Engineer: The target is a DUF3572 domain-containing protein: MTRSVETPPGGAAHGLAIQGLSFIAEDMDRLGQFLALSGFGPAELRARAGDPAFLGGVLDFLLSDEALVVAFADWAAVDPASVLALRQKLPGGSIE

The starting antibody Fv, numbered sequentially along each chain (HC heavy, LC light), is: VH: EVQLVQSGGGLVKPGGSLRLSCAASGITFSSYHMSWVRQAPGKGLEWVSVISRLSYIFYADSVKGRFTISRDNSKNTLYLQMNSLRAEDTAVYYCARGTSSIYIGYYFDYWGQGTLVTVSS VL: DIQMTQSPSSLSASVGDRVTITCRASQSISNYLNWYQQKPGKAPKLLIYAANKLQSGVPSRFSGSGSETEFTLTISSLHPDDFATYYCQQGWLVPPPTFGQGTKVEIK

Co-folded model of the target and the binder:
Amino acid sequence: MTRSVETPPGGAAHGLAIQGLSFIAEDMDRLGQFLALSGFGPAELRARAGDPAFLGGVLDFLLSDEALVVAFADWAAVDPASVLALRQKLPGGSIE
Amino acid sequence: EVQLVQSGGGLVKPGGSLRLSCAASGITFSSYHMSWVRQAPGKGLEWVSVISRLSYIFYADSVKGRFTISRDNSKNTLYLQMNSLRAEDTAVYYCARGTSSIYIGYYFDYWGQGTLVTVSS
Amino acid sequence: DIQMTQSPSSLSASVGDRVTITCRASQSISNYLNWYQQKPGKAPKLLIYAANKLQSGVPSRFSGSGSETEFTLTISSLHPDDFATYYCQQGWLVPPPTFGQGTKVEIK
């Protein structure tokens, strides 16, 4: 079963990051890894789901592992290259 | 076919310790998240802890710092080490196989038979 | 944490009756709501997952509906085997998964 991607006007980066959060949370291994690397607890994750800076961090996590970002892109039915491009539209997008 | 066989319960005084075991058969144990869920006498179900396939761990707030979940995939066995036990920990403890799937969320599709833990002076 | 509230806490019914149990979540959980049956002295048994999907081996007289915050378990025609306690459980997003307080279905 494959979830369809929704890309709201003017918020494609935001929409993709929300789907990224769902992708992470529905696999407890991905969720555990994300929480360990980010330093957030589960309750804080719920509270921050609408925060654009947090959502940028969600895409950073997915982009940190080539296999992970490819799996996410396949699940979301998007080009893997677009994940990096859309990340840049959220706060902190040019961090090197 | 799938069986989760539990052991290790009993009577213990407050402040004491117990270790619960849950032996799995009929499945590829390492491919599943595993949880403990408890039920106080006459009460409803309360999730206690989960250990993921890759051993990421989450606890209910009521047991953090006192309970330790672990798994040994070579023995197909899930464990719960319970320390600093309190009267309110008195319950039947179930091990449960957690199944997660994209679009379905987390649910418990197979359960062990339950092990009674009684914490009483 | 997401609070799950079941209604009613108990009910009495006769064989052949239609039984409806309601579960309310304290916030939206989309369709990540599961139903379990438990008989005295036994482990819970999964009946319904993802709000409305029937677990393998569960009779078709059981059905689930609802989304977001309001969910319903229906037994279309009660059998003697259906006298039990029923629990809803949310599995949305992050731990902890949480259960309703239970609904006891008793023989009238």

Analyst: All structures and effects here come from computation, not from experiment.

Engineer: HC S52 contacts target M28 and hydrogen-bonds to D29, HC S55 grazes target D29, and HC I102 rests on target W75. Would an HC S52R+S55K+I102W design lose grip?

Analyst: Yes, its predicted grip loosens. No reliable binding arrangement emerges. Arginine may crowd the small serine's site, but the three effects can't be separated.

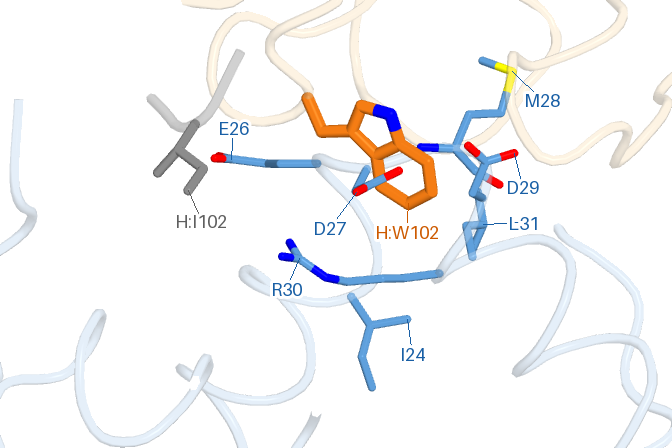
HC I102W is overlaid on the parent pose near target E26, D27 and R30, with the old side chain gray, the new one orange and target residues blue. Only one of the repeated predictions is pictured each time, with dashes for its possible hydrogen bonds; the text goes by what most predictions agree on, which may be fewer bonds.

Engineer: HC Y103 touches target T2 and W75 and hydrogen-bonds to W75 and, through backbone, E26. HC Y106 lies against target M28. Any binding penalty from HC Y103D+Y106L?

Analyst: None predicted, and no bonus, so the parent sequence, our best so far, stays. The aspartate sits near the like-charged target E26, and the leucine makes no lasting contact. LC Y32 gains packing against target E26, perhaps compensating. Neither replaced tyrosine seems indispensable.

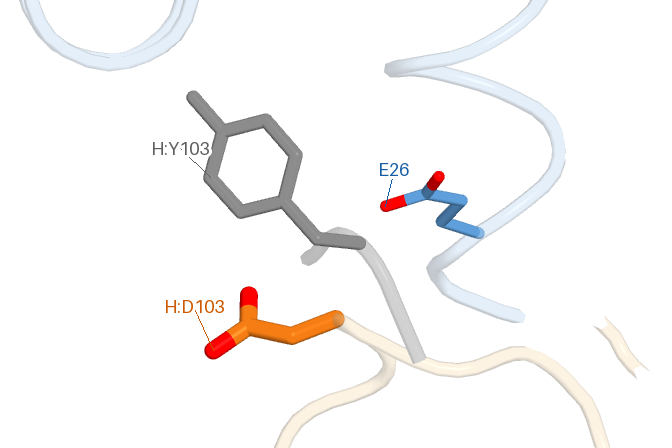
HC Y103D appears beside target E26, with the parent overlaid on the new pose.

Engineer: HC Y56 lies across target D29, G32 and Q33, while HC S55 only brushes D29. Say what HC S55T+Y56N does to the interaction.

Analyst: It loosens the modelled interaction, leaving the antibody's placement uncertain. Asparagine probably can't cover that helical surface as an aromatic ring does.

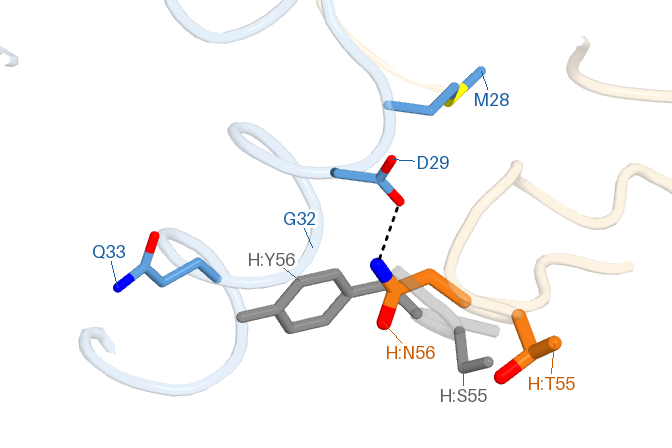
HC S55T+Y56N is shown with target D29, G32 and Q33.

Engineer: HC R53 forms salt bridges with target D27 and D29, HC Y103 meets target T2, E26 and W75, and LC P96 skims target R46. Can you tell me whether HC R53F+Y103K + LC P96S damages the interface?

Analyst: Yes, binding is expected to suffer. The new contacts are unclear, but removing a positive charge from two acidic partners is a plausible cost.

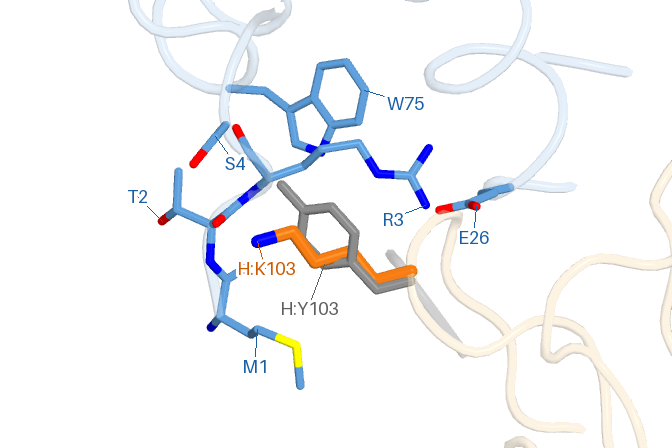
HC Y103K is overlaid on the parent pose near target T2, E26 and W75.

Engineer: HC S52 and Y106 both touch target M28, and the serine bonds to target D29. Would HC S52T+Y106R weaken the hold?

Analyst: Yes, the computed hold weakens, with no dependable structure. Threonine's extra methyl may crowd the site, or arginine may be a poor neighbour for the nonpolar methionine.

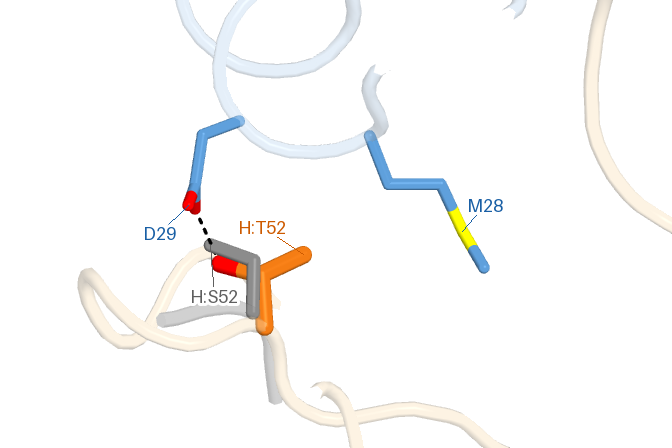
HC S52T is shown with target M28 and D29.

Engineer: HC Y56 covers target D29, G32 and Q33, HC I102 meets target W75, and HC Y106 meets target M28. Any penalty from HC Y56V+I102W+Y106F?

Analyst: Yes, a predicted penalty. The geometry is unresolved, so losing the HC 56 ring and enlarging HC 102 are only suspects.

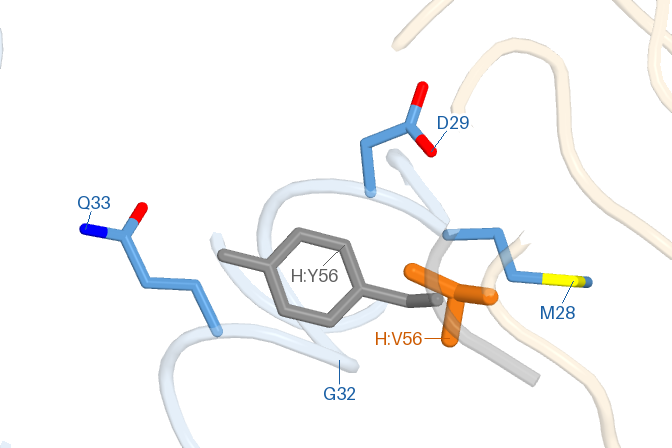
HC Y56V is shown near target D29, G32 and Q33.

Engineer: HC L54 packs against target D29 and makes a backbone hydrogen bond to it. HC Y56 also touches D29, and HC I102 touches target W75. What does HC L54S+Y56A+I102V do?

Analyst: It loosens the predicted interaction, and no clear pose forms. All three side chains shrink, which probably sacrifices packing.

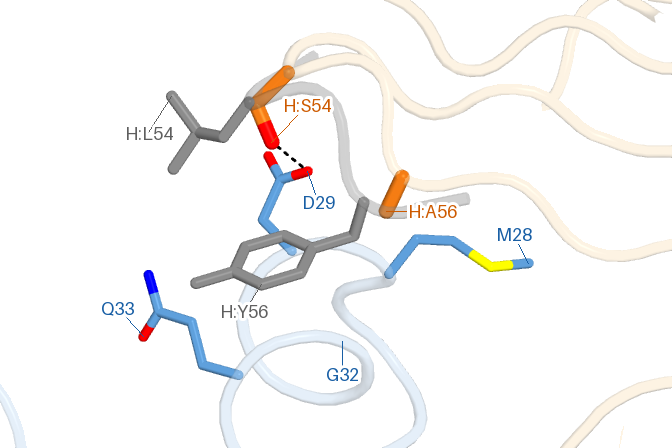
HC L54S+Y56A appears with target M28, D29, G32 and Q33.

Engineer: LC Y32 hydrogen-bonds to target E26. LC V94 sits among target L31, P42, L45 and R46, with a backbone bond to R46. Does LC Y32W+V94L damage the interface?

Analyst: Yes, modelled binding suffers. There are no trustworthy contacts to explain it, though tryptophan lacks the hydroxyl that likely serves target E26.

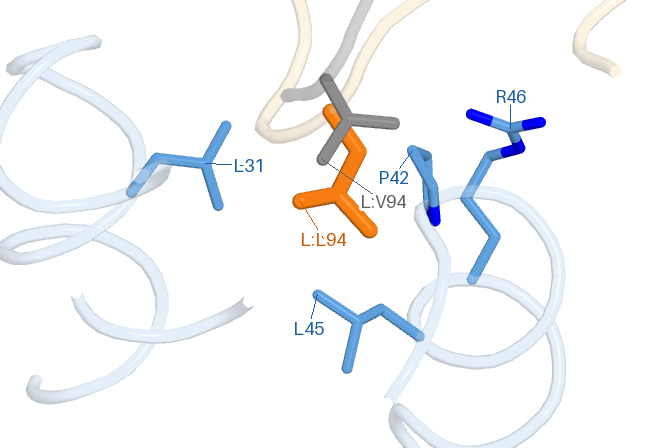
LC V94L is shown among target L31, P42, L45 and R46.

Engineer: HC I102 and Y103 both lean on target W75, and the tyrosine also reaches target T2 and E26. Would HC I102E+Y103R lose grip?

Analyst: No, its predicted grip tightens, and it becomes the parent sequence. Both new residues pack against target W75, and the arginine keeps the backbone bond to target E26. LC I2 and V94 lose their contacts with target R46. Long charged side chains can lay their carbon stems against a ring, and arginine may suit the acidic neighbourhood, but the credit belongs to the pair.

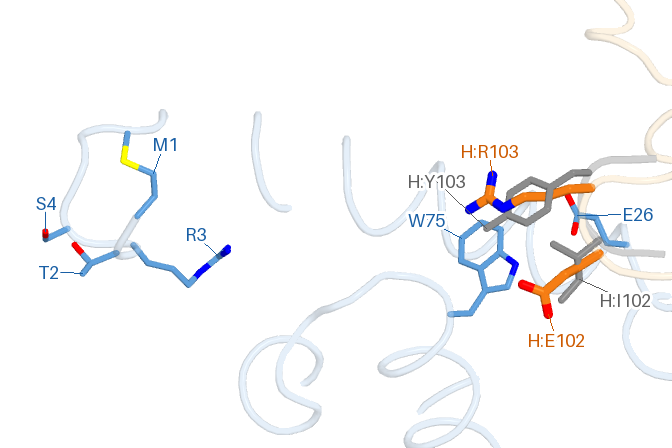
HC I102E+Y103R is shown with target T2, E26 and W75.

Engineer: HC Y56 spans target D29, G32 and Q33, and LC Y32 bonds to target E26. Any penalty from HC Y56I + LC Y32W?

Analyst: Yes, a large predicted penalty, with no settled pose. Every design replacing either tyrosine has fared worse, suggesting that the flat ring and the hydrogen bond matter, although neither is tested alone.

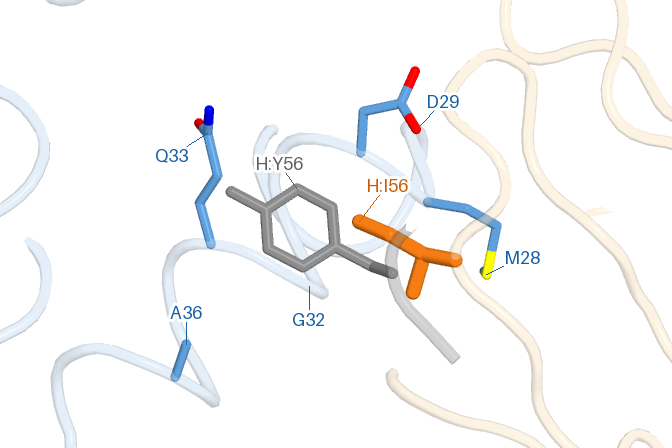
HC Y56I appears near target D29, G32, Q33 and A36.

Engineer: HC H33 touches target M28, and HC R53 pairs with target D27 and D29. Say what HC H33K+R53W does.

Analyst: It greatly loosens the computed interaction. The antibody can't be placed reliably, but tryptophan cannot form those salt bridges, and lysine may put an unwelcome charge beside the methionine.

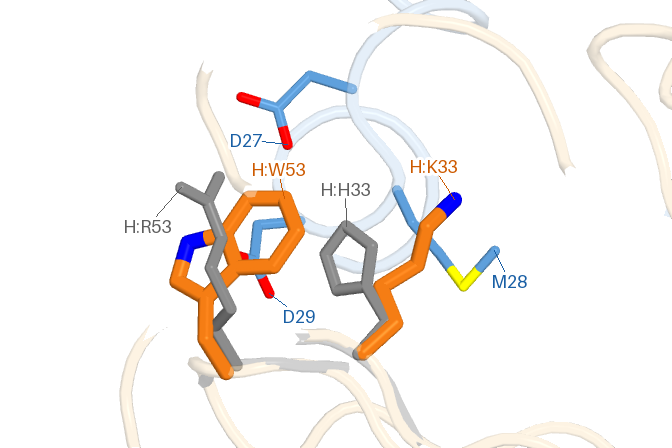
HC H33K+R53W is overlaid on the parent pose beside target D27, M28 and D29.

Engineer: HC V50 touches target M28, and LC V94 now touches target L31 and P42. Can you tell me whether HC V50A + LC V94F harms the interface?

Analyst: No, binding is expected to benefit, and both mutations join the parent sequence. The alanine still meets target M28, while the phenylalanine reaches target L21, A25, L31, L45 and R46. LC L93 picks up target S22 and LC P95 picks up target L31, though HC F58 leaves target P42. The ring probably fills this largely hydrophobic patch between helices better, but the alanine may contribute too.

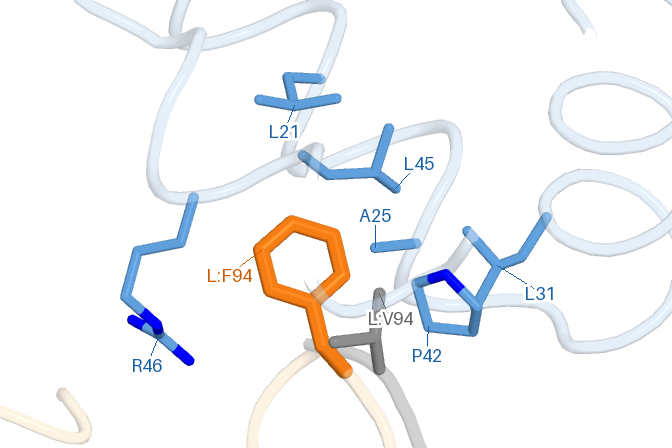
LC V94F is shown among target L21, A25, L31, P42, L45 and R46.

Engineer: HC R103 rests on target W75 and makes backbone hydrogen bonds with W75 and E26. LC L93 contacts target S22 and A25. Would HC R103S + LC L93V lose grip?

Analyst: Yes, its modelled grip loosens sharply, and no credible arrangement remains. Both shorter side chains may fall short of their partners.

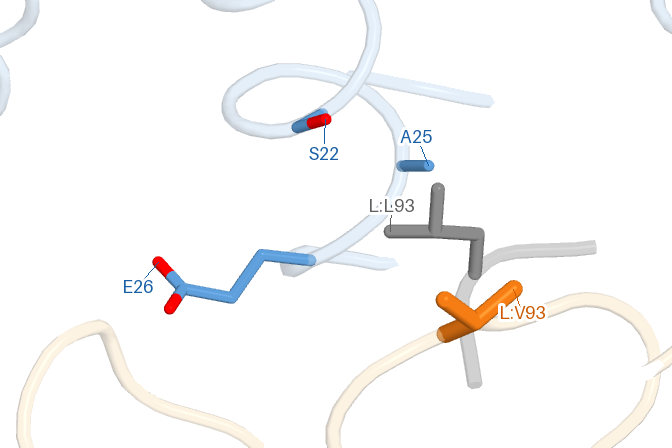
LC L93V is shown with target S22, A25 and E26.

Engineer: HC L54 holds target D29, HC R103 holds target E26 and W75, and LC W92 currently has no stable partner. Any penalty from HC L54N+R103Y + LC W92D?

Analyst: Yes, a penalty is predicted. The asparagine adds a hydrogen bond to target D29, and the aspartate forms a salt bridge with target R3. But the tyrosine keeps only the packing against target W75, LC L93 trades target S22 and A25 for R46, and LC F94 loses target L21. Those losses seem to outweigh the new polar contacts.

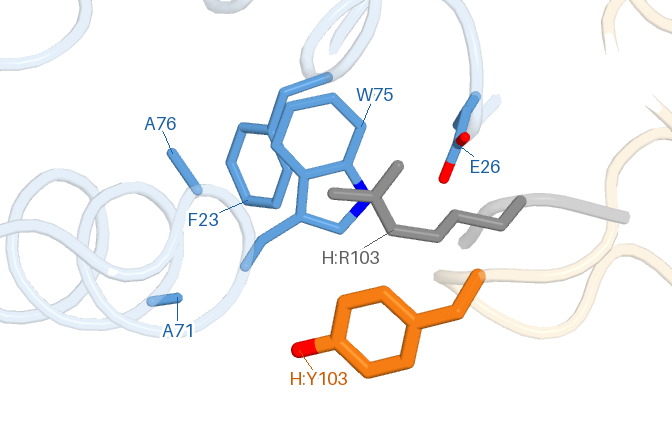
HC R103Y appears near target F23, E26 and W75.

Engineer: HC E102 touches target W75, LC P95 touches target L31, and LC N31 makes no consistent contact. What does HC E102D + LC N31K+P95V do?

Analyst: It tightens the predicted interaction, giving a new parent sequence. The aspartate keeps target W75 and gains a salt bridge to target R30, despite the like-charged E26 nearby. Neither new LC residue steadily touches the target. LC L93 shifts from target S22 to D27 and M28, LC F94 swaps target L31 for S22, and HC Y56 leaves target D29. The salt bridge, a reseated LC loop or both could explain the gain.

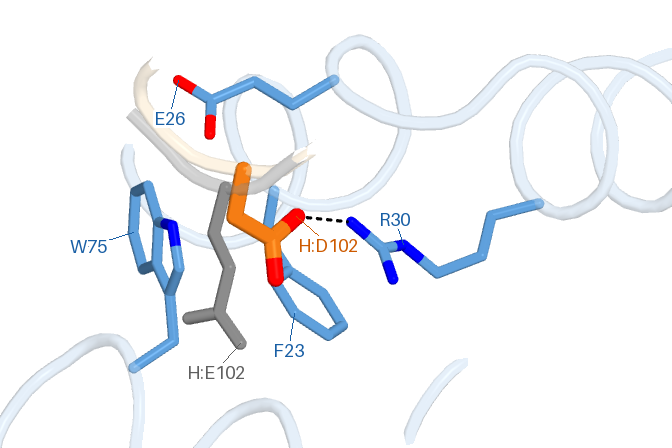
HC E102D is shown with target F23, E26, R30 and W75.

Engineer: Which design is best overall?

Analyst: The one carrying HC V50A+I102D+Y103R + LC N31K+V94F+P95V. It is predicted to bind far better than the start, with moderate confidence in its interface. Its sequence is: VH: EVQLVQSGGGLVKPGGSLRLSCAASGITFSSYHMSWVRQAPGKGLEWVSAISRLSYIFYADSVKGRFTISRDNSKNTLYLQMNSLRAEDTAVYYCARGTSSDRIGYYFDYWGQGTLVTVSS VL: DIQMTQSPSSLSASVGDRVTITCRASQSISKYLNWYQQKPGKAPKLLIYAANKLQSGVPSRFSGSGSETEFTLTISSLHPDDFATYYCQQGWLFVPPTFGQGTKVEIK

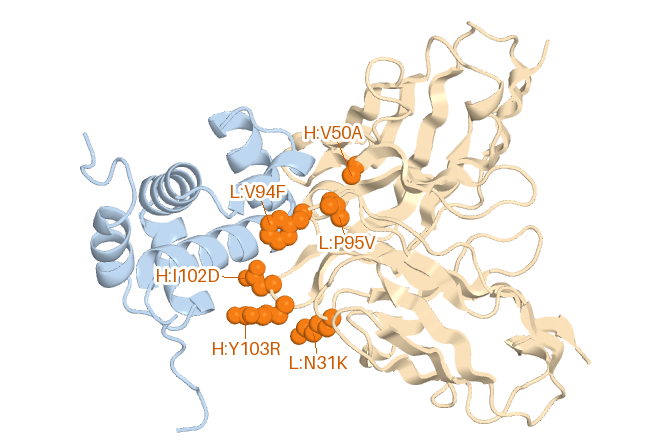
The final complex shows the target in pale blue and the binder in pale orange, with side chains that differ from the start as orange spheres.

Engineer: What does this target want from a binder?

Analyst: The predictions favor surrounding target M28 with uncharged side chains, here HC H33, A50, S52, F58 and Y106 and LC L93. Beside it, target D29 takes hydrogen bonds from the small HC S52 and the HC L54 backbone, plus a salt bridge from HC R53. They also favor tyrosine at HC 56, over target G32 and Q33, and at LC 32, bonding to target E26.

The predicted gains come with an aromatic ring at LC 94 against target L21, A25 and L45, arginine at HC 103 across target E26 and W75, and an acid at HC 102, where aspartate reaches target R30.

They argue against enlarging HC S52, making HC R53 aromatic, replacing HC Y56 or LC Y32, putting positive charge beside target M28, or shortening HC R103 and LC L93 together. Since every design combines mutations, each single-position preference remains an inference.